The antibody Fv covered a patch of Selenoprotein M, from Neoptera, made of charged helices, neighbouring strands and several loops. All structures and effects here were computed, by modelling each complex and comparing the predicted interfaces, and none was measured.

Target: MAFKNVIFITLLCTYVAAFTNEDIVSARIESCRGCSLNRLPEVKKFIVEDVPAYDRVEVKYISGAPPELILLGTADNELERLPLSQLNREQCNELLQSKGFPKKNKKSEF

Starting antibody: VH: EVKLHQSGAELVNPGASVKISCKAPGYIFTSRKMEWVKQRPGHGLEWIGEIKPSSGETNYNEKFKDKATFTADTSSNTAYMQLSSLTSDDSAVYYCAKNEYIYWGQGTTVTVSS VL: DIELTQSPSSMYASLGERVTITCKASQDIDDLLNWFQQKPGKSPKTLIYHANILKDGVPSRFSGSGSGQDYSLIISSLEFEDMGIYYCLQADKSPYTFGGGTKLELK

Co-folded model of the target and the binder:
Amino acid sequence: MAFKNVIFITLLCTYVAAFTNEDIVSARIESCRGCSLNRLPEVKKFIVEDVPAYDRVEVKYISGAPPELILLGTADNELERLPLSQLNREQCNELLQSKGFPKKNKKSEF
Amino acid sequence: EVKLHQSGAELVNPGASVKISCKAPGYIFTSRKMEWVKQRPGHGLEWIGEIKPSSGETNYNEKFKDKATFTADTSSNTAYMQLSSLTSDDSAVYYCAKNEYIYWGQGTTVTVSS
Amino acid sequence: DIELTQSPSSMYASLGERVTITCKASQDIDDLLNWFQQKPGKSPKTLIYHANILKDGVPSRFSGSGSGQDYSLIISSLEFEDMGIYYCLQADKSPYTFGGGTKLELK
């Protein structure tokens, strides 16, 4: 009876929150450049036409890679890896902004 | 529409050098490579090379490696191409392009006097 | 170097006509082909990137198709402002290379 309660408590202690948005310093978008991304025109438009408007976000093209958003900490360590394949262009932008990356207004750069 | 702004036309003597500038809006300057392209009547368009402004890393077309030198200044959001030892074959319109060629500069005409 | 062969080198077309311009690469370029338009005395204007993605702000009468080595630019219904020279560009393998251009003139 008592040893079941100890095992249950031990198993529940394995989950701890890893980070908050304040820990996110930069981001990387990983993706293939060619054919597989062409079946995802909304994600392609996000990567090519929208991502340049975000500070601290880089694009890395990797052959065969699905499109993913990688959140990076102060030591350039990977905090989280988020798939983009199921998102439309608006959802990709909303996701990136929700992680603390504001989209720059073109007016503010002049 | 995003615009890249290039420096003005140049009329130069053979053997001289010129430095062409290309300014991008700051929000796009460091995120992608800056590409350089040469256009002459009868010779079409030629890729000169590219620079990644964030790192200064360059990649030159072998044809232009002894002709062109790229630099970038992130504080002014401006990339530069220097053309050295100019000859009449260097008379052309030169373009910068960015974000996988979806944005182009207005072009800079270089005329090398004969 | 990857050679891009455009066809035709020039053509005449009427307003409202469907226009097709082709670009053949000497090897597979993984759909990394751009189409741009250039008017006399003007800078290039990109229409299509990565074979078939219409750039924001470009009229929907423009489309791109193809894969591997064979690519096409299509204007579904020609407008007066579509006159100019059209180029393809591959950005798959260094050195990046351009097609020879297709001059499109009003009939």
């Amino acid at each position: 009876m008592a040893f079941k309660n100890v095992i249950f408590i031990t198993l529940l202690c394995t989950y701890v929150a890893a980070f908050t948005n304040e820990d996110i310093v930069s981001a990387r978008i990983e993706s293939c450049r060619g054919c597989s991304l062409n079946r995802l025109p909304e994600v392609k438009k996000f990567i090519v036409e929208d991502v340049p408007a975000y500070d601290r976000v880089e694009v890395k093209y990797i052959s065969g890679a699905p499109p993913e958003l990688i959140l990076l900490g102060t030591a350039d360590n990977e905090l989280e890896r988020l798939p983009l394949s199921q998102l439309n262009r608006e959802q990709c932008n909303e996701l990136l902004q929700s992680k603390g990356f504001p989209k720059k207004n073109k007016k503010s750069e002049f | 529409e995003v615009k890249l702004h290039q420096s003005g036309a140049e009329l130069v003597n053979p053997g001289a050098s010129v430095k062409i500038s290309c300014k991008a809006p700051g929000y796009i300057f460091t995120s992608r490579k800056m590409e350089w392209v040469k256009q002459r009547p009868g010779h079409g368009l030629e890729w000169i090379g590219e620079i990644k402004p964030s790192s200064g890393e360059t990649n030159y077309n072998e044809k232009f490696k002894d002709k062109a030198t790229f630099t970038a200044d992130t504080s002014s959001n401006t990339a530069y191409m220097q053309l050295s030892s100019l000859t009449s074959d260097d008379s052309a319109v030169y373009y910068c392009a960015k974000n996988e060629y979806i944005y182009w500069g207005q072009g800079t005409t270089v005329t090398v006097s004969s | 170097d990857i050679e891009l062969t455009q066809s035709p080198s020039s053509m005449y077309a009427s307003l409202g006509e469907r226009v097709t311009i082709t670009c053949k690469a000497s090897q597979d370029i993984d759909d990394l082909l751009n189409w741009f338009q250039q008017k006399p005395g003007k800078s290039p204007k990109t229409l299509i990137y990565h074979a078939n993605i219409l750039k924001d702000g470009v009229p929907s009468r423009f489309s791109g198709s193809g894969s591997g080595q064979d690519y096409s630019l299509i204007i579904s219904s020609l407008e007066f402002e579509d006159m100019g020279i059209y180029y393809c560009l591959q950005a798959d393998k260094s050195p990046y290379t351009f097609g020879g251009g297709t001059k499109l003139e009003l009939k």

Numbering is sequential along each chain. H: and L: mark the heavy and light chains, and unprefixed residues are the target's. Each mutant was built on, and compared with, the best design so far, called the baseline.

The first mutant combined Y to H at position H:27 with D to E at L:30. The CDR-H1 tyrosine had packed against A53, K104, K106 and E109, while the CDR-L1 aspartate grazed G34 and C35. Predicted binding was far weaker. No reliable pose emerged, though histidine may have been too small and polar to replace the tyrosine.

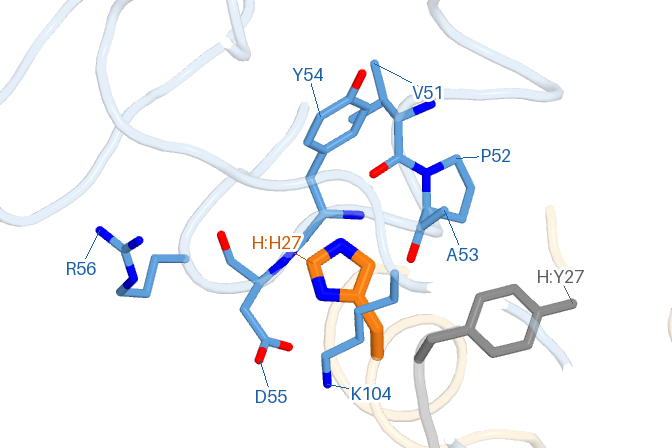
Y to H at H:27, overlaid on the earlier pose near A53 and K104, with the old side chain gray, the new one orange and target residues blue. Here and below, any dashes link polar atoms that lie close in one sampled model; the description keeps to bonds found in a majority of the models.

Next came R to I at position H:32 and Y to D at L:49. The CDR-H1 arginine had hydrogen-bonded to the I47 backbone and touched P52 and V59; the framework tyrosine lay against helix residues K44, V48 and E49. The predicted effect was strongly negative. The model could not place this mutant with confidence, perhaps because aspartate removed a ring and brought negative charge toward E49.

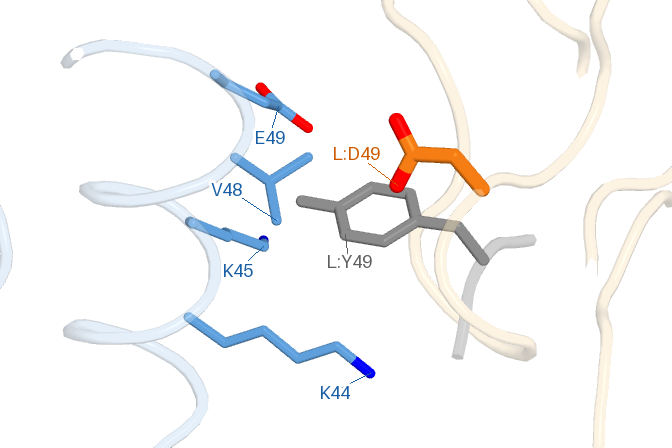
Y to D at L:49, with K44, K45, V48 and E49.

Y to L at position H:103 was paired with L to W at L:54. The CDR-H3 tyrosine had skimmed E49, and the CDR-L2 leucine bonded to K45 through its backbone. The pair was expected to hurt. Tryptophan kept that bond without adding contacts, H:L103 made no lasting contact, and H:E100 stopped packing on Y61, suggesting a disturbed CDR-H3.

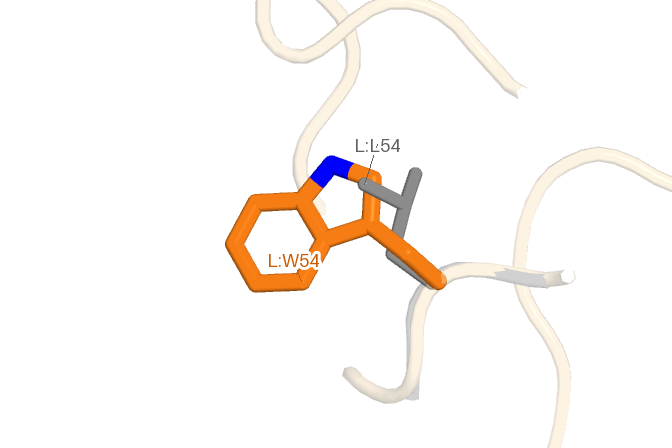
L to W at L:54, with no target residue near enough to draw.

Another mutant joined Y to D at position H:27, the ring against A53 and K104, with L to F at L:32, which had rested on R33 and G34. By the model, it was much less likely to bind. Without a trustworthy pose, lost tyrosine packing and crowding by phenylalanine both remained possible causes.

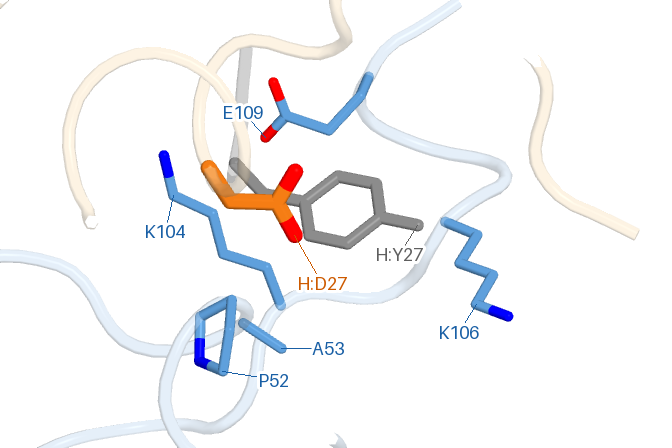
Y to D at H:27, overlaid on the earlier pose near A53, K104, K106 and E109.

R to Q at position H:32 came with A to G at L:91. The arginine had reached I47, P52 and V59, and the CDR-L3 alanine's backbone bonded to R33. The predicted effect was positive, and this became the baseline. Glycine kept the bond, but glutamine held no stable contact and H:E100 lost Y61, so the contacts did not explain the gain.

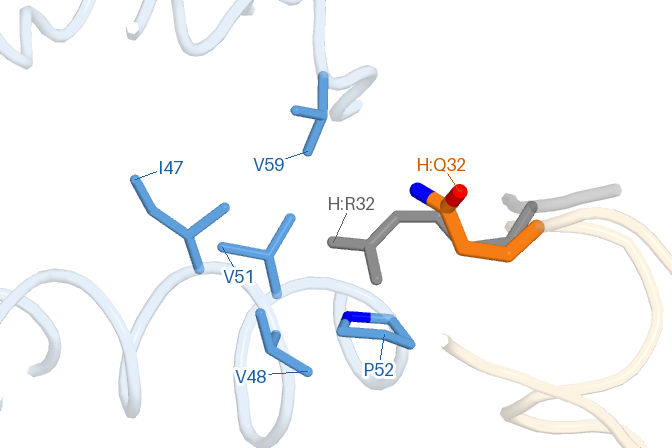
R to Q at H:32, with I47, P52 and V59.

Three mutations followed: I to N at position H:28, D to L at L:31 and N to D at L:52. The CDR-H1 isoleucine had packed on P52; the other two had no persistent contact in this baseline. Predicted binding was stronger, and all three were kept. H:N28 hydrogen-bonded to the backbone of P52, Y54 and V57, L:L31 packed on N38, and H:S31 paired its backbone with V59. An amide suits exposed backbone, which may have helped, although no mutation was tested alone.

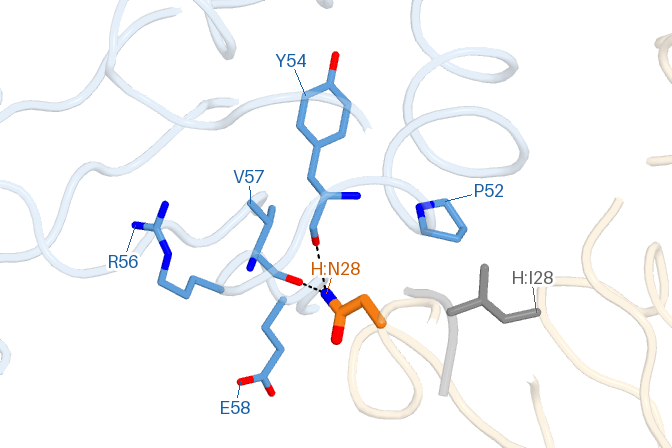
I to N at H:28, with the old binder overlaid on the new pose near P52, Y54 and V57.

K to R at position H:52 accompanied I to S at L:53. The CDR-H2 lysine had touched E58 and bonded to the V59 backbone, while the CDR-L2 isoleucine lay on P41, K44 and K45. This was expected to help, and it became the baseline. Arginine kept the V59 bond and formed a salt bridge with E58, and serine hydrogen-bonded to K44. Matching these charged residues with polar partners plausibly outweighed H:N28 losing its bonds to Y54 and V57.

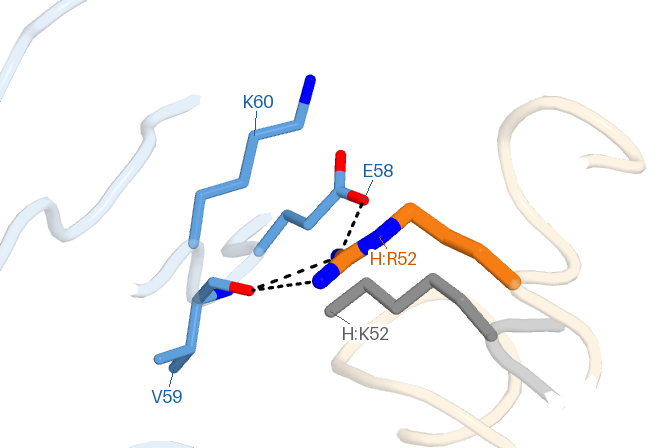
K to R at H:52, with E58, V59 and K60.

N to T at position H:28 was tested with D to G at L:30. The asparagine had bonded to the P52 backbone; the aspartate now touched G34 and bonded to the C35 backbone. The predicted effect was large and negative. Threonine preserved its bond, whereas glycine only brushed the target loop and H:E100 lost its hydrogen bond to Y61. The missing aspartate was the likelier cause.

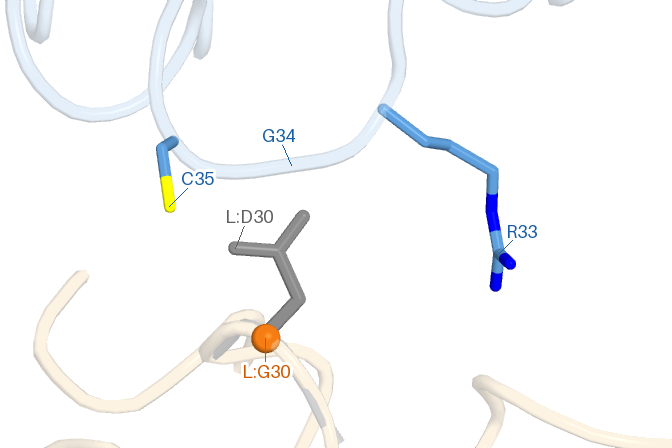
D to G at L:30, with R33, G34 and C35.

One mutant carried R to K at position H:52, E to A at H:100 and L to D at L:31. The arginine had paired with E58, the CDR-H3 glutamate with R33 and Y61, and the leucine had covered C35 and N38. Predicted binding became much weaker. Aspartate hydrogen-bonded to N38, but lysine scarcely reached E58 and alanine engaged nothing reliably. Losing both salt bridges probably mattered most.

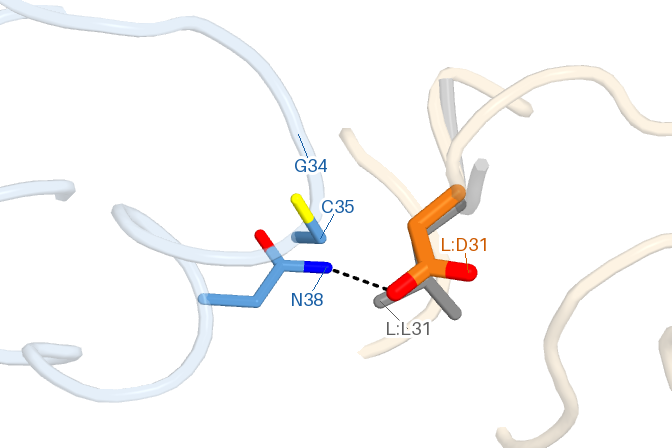
L to D at L:31, with G34, C35 and N38.

S to Y at position H:31 and Y to N at H:103 replaced a serine backbone-paired with V59 and a tyrosine now resting on P52. The predicted effect was neutral, so the baseline stayed. The new tyrosine packed along R56, V57 and E58, perhaps offsetting the loss of the P52 contact and of the bridge from H:E100 to R33.

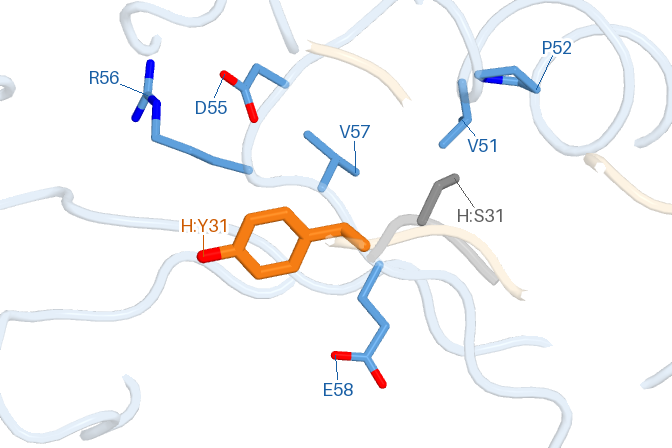
S to Y at H:31, with R56, V57 and E58.

Y to F at position H:27 went with S to N at L:53. The tyrosine had contacted A53, D55 and K104, and the serine bonded to K44. These were expected to hurt considerably. Phenylalanine packed on P52 instead, and asparagine only grazed P41 and K44. Either hydroxyl may have been important.

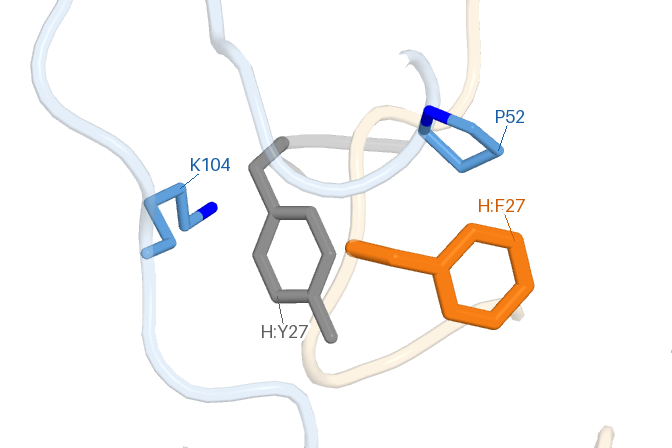
Y to F at H:27, with the old binder overlaid on the new pose near P52 and K104.

S to N at position H:54 was combined with D to E at L:52. The CDR-H2 serine had bonded to E58, and the CDR-L2 aspartate had by now formed a salt bridge with K44. The model made this mutant less likely to bind. Asparagine retained its bond, but glutamate lost the bridge, and L:H50 lost its backbone bond to K44. The right charge apparently also needed the right length.

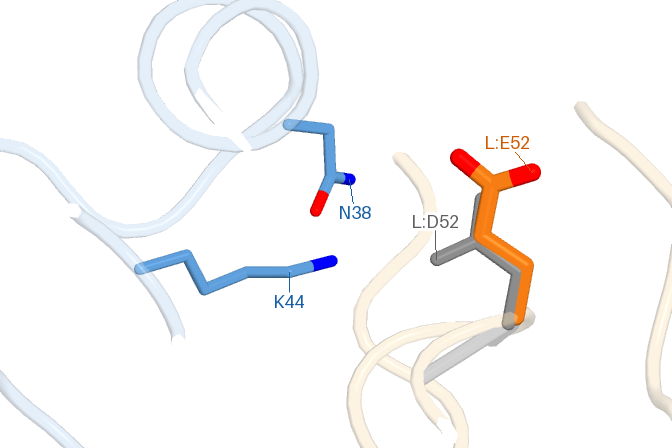
D to E at L:52, with N38 and K44.

L to D at position L:31 returned, with G to S at L:91. The leucine had packed on C35 and N38, and the glycine's backbone bonded to R33. Predicted binding was essentially unchanged, and neither was kept. Aspartate touched C35 and bonded to N38, while serine added a bond to R33. This hinted that the heavy-chain mutations had caused the earlier drop involving L:D31.

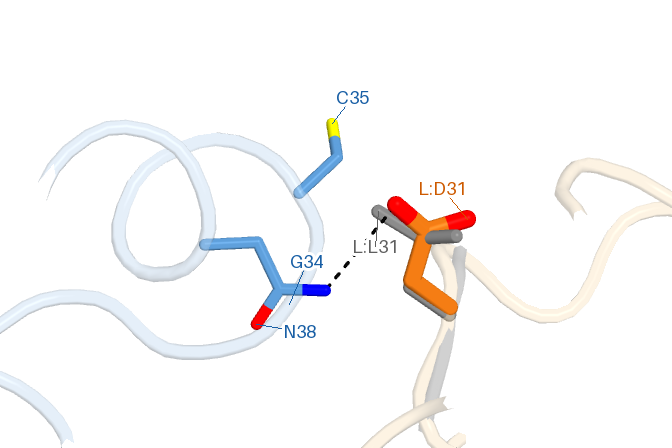
L to D at L:31, with G34, C35 and N38.

Y to Q at position H:27 was made alongside D to N at L:56. The tyrosine had lain against A53, D55 and K104; the CDR-L2 aspartate bridged K45 and R89 despite sitting near the like-charged E49. The predicted effect was sharply negative. Glutamine barely reached D55, and asparagine kept only a backbone bond to E49. Losing both the ring and the salt bridges likely outweighed any relief of repulsion.

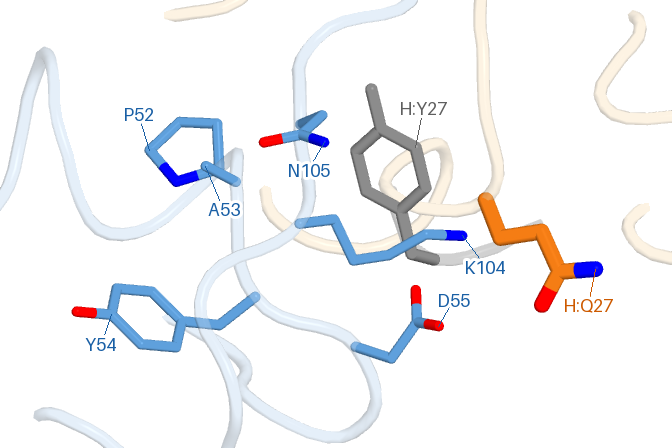
Y to Q at H:27, with A53, D55 and K104.

A light-chain mutant combined L to S at position L:31, Y to R at L:49 and D to P at L:56. The old residues had contacted, respectively, C35 and N38; K44, V48 and E49; and K45, E49 and R89. It was far less likely to bind, by the model. The pose shifted, with arginine holding V48 while serine and proline made only glancing contacts. Lost ring packing and salt bridges probably loosened the hold on the helix.

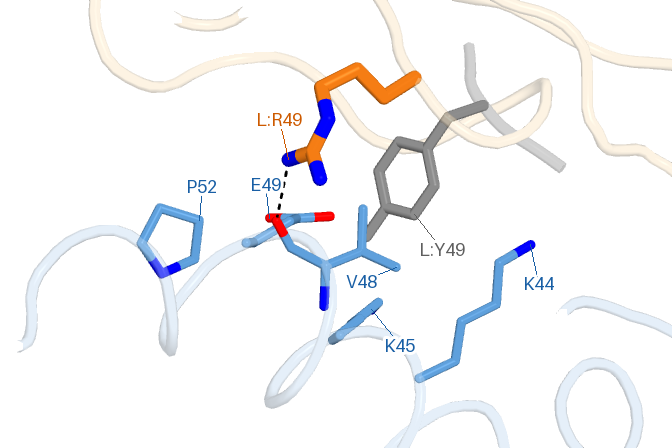
Y to R at L:49, with K44, V48 and E49.

The best design was the baseline set by the seventh mutant, carrying H:N28, H:Q32, H:R52, L:L31, L:D52, L:S53 and L:G91. Its interface was modelled confidently, and its predicted binding was far stronger than at the start.

Final antibody: VH: EVKLHQSGAELVNPGASVKISCKAPGYNFTSQKMEWVKQRPGHGLEWIGEIRPSSGETNYNEKFKDKATFTADTSSNTAYMQLSSLTSDDSAVYYCAKNEYIYWGQGTTVTVSS VL: DIELTQSPSSMYASLGERVTITCKASQDIDLLLNWFQQKPGKSPKTLIYHADSLKDGVPSRFSGSGSGQDYSLIISSLEFEDMGIYYCLQGDKSPYTFGGGTKLELK

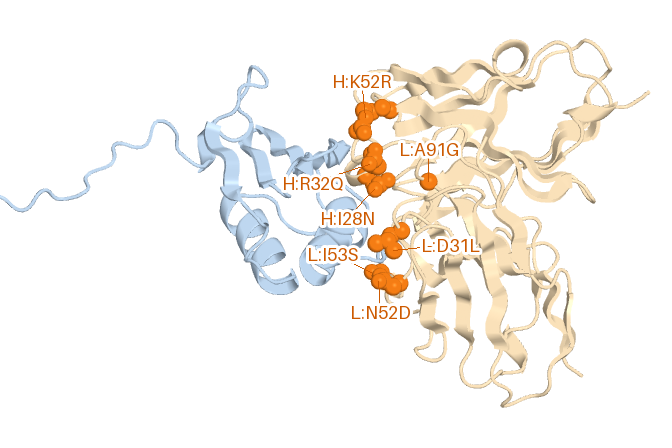
The final complex, with the target pale blue, the antibody pale orange and changed side chains as orange spheres.

For this target, the predictions favor matched charges: arginine at H:52 for E58, glutamate at H:100 for R33, and aspartates at L:52 for K44 and at L:56 for K45 and R89. They favor tyrosines at H:27, against A53, D55 and K104, and at L:49, against the helix around V48. Short polar side chains suit H:28, L:30 and L:53, where they bond to P52, C35 and K44, while L:31 appears to accept leucine or aspartate. Because mutations always came in groups, each preference is an inference. The predictions advise against replacing those two tyrosines, stripping the side chain from L:30, neutralizing L:56, or assuming that a similar residue, such as glutamate for L:D52, will preserve a contact.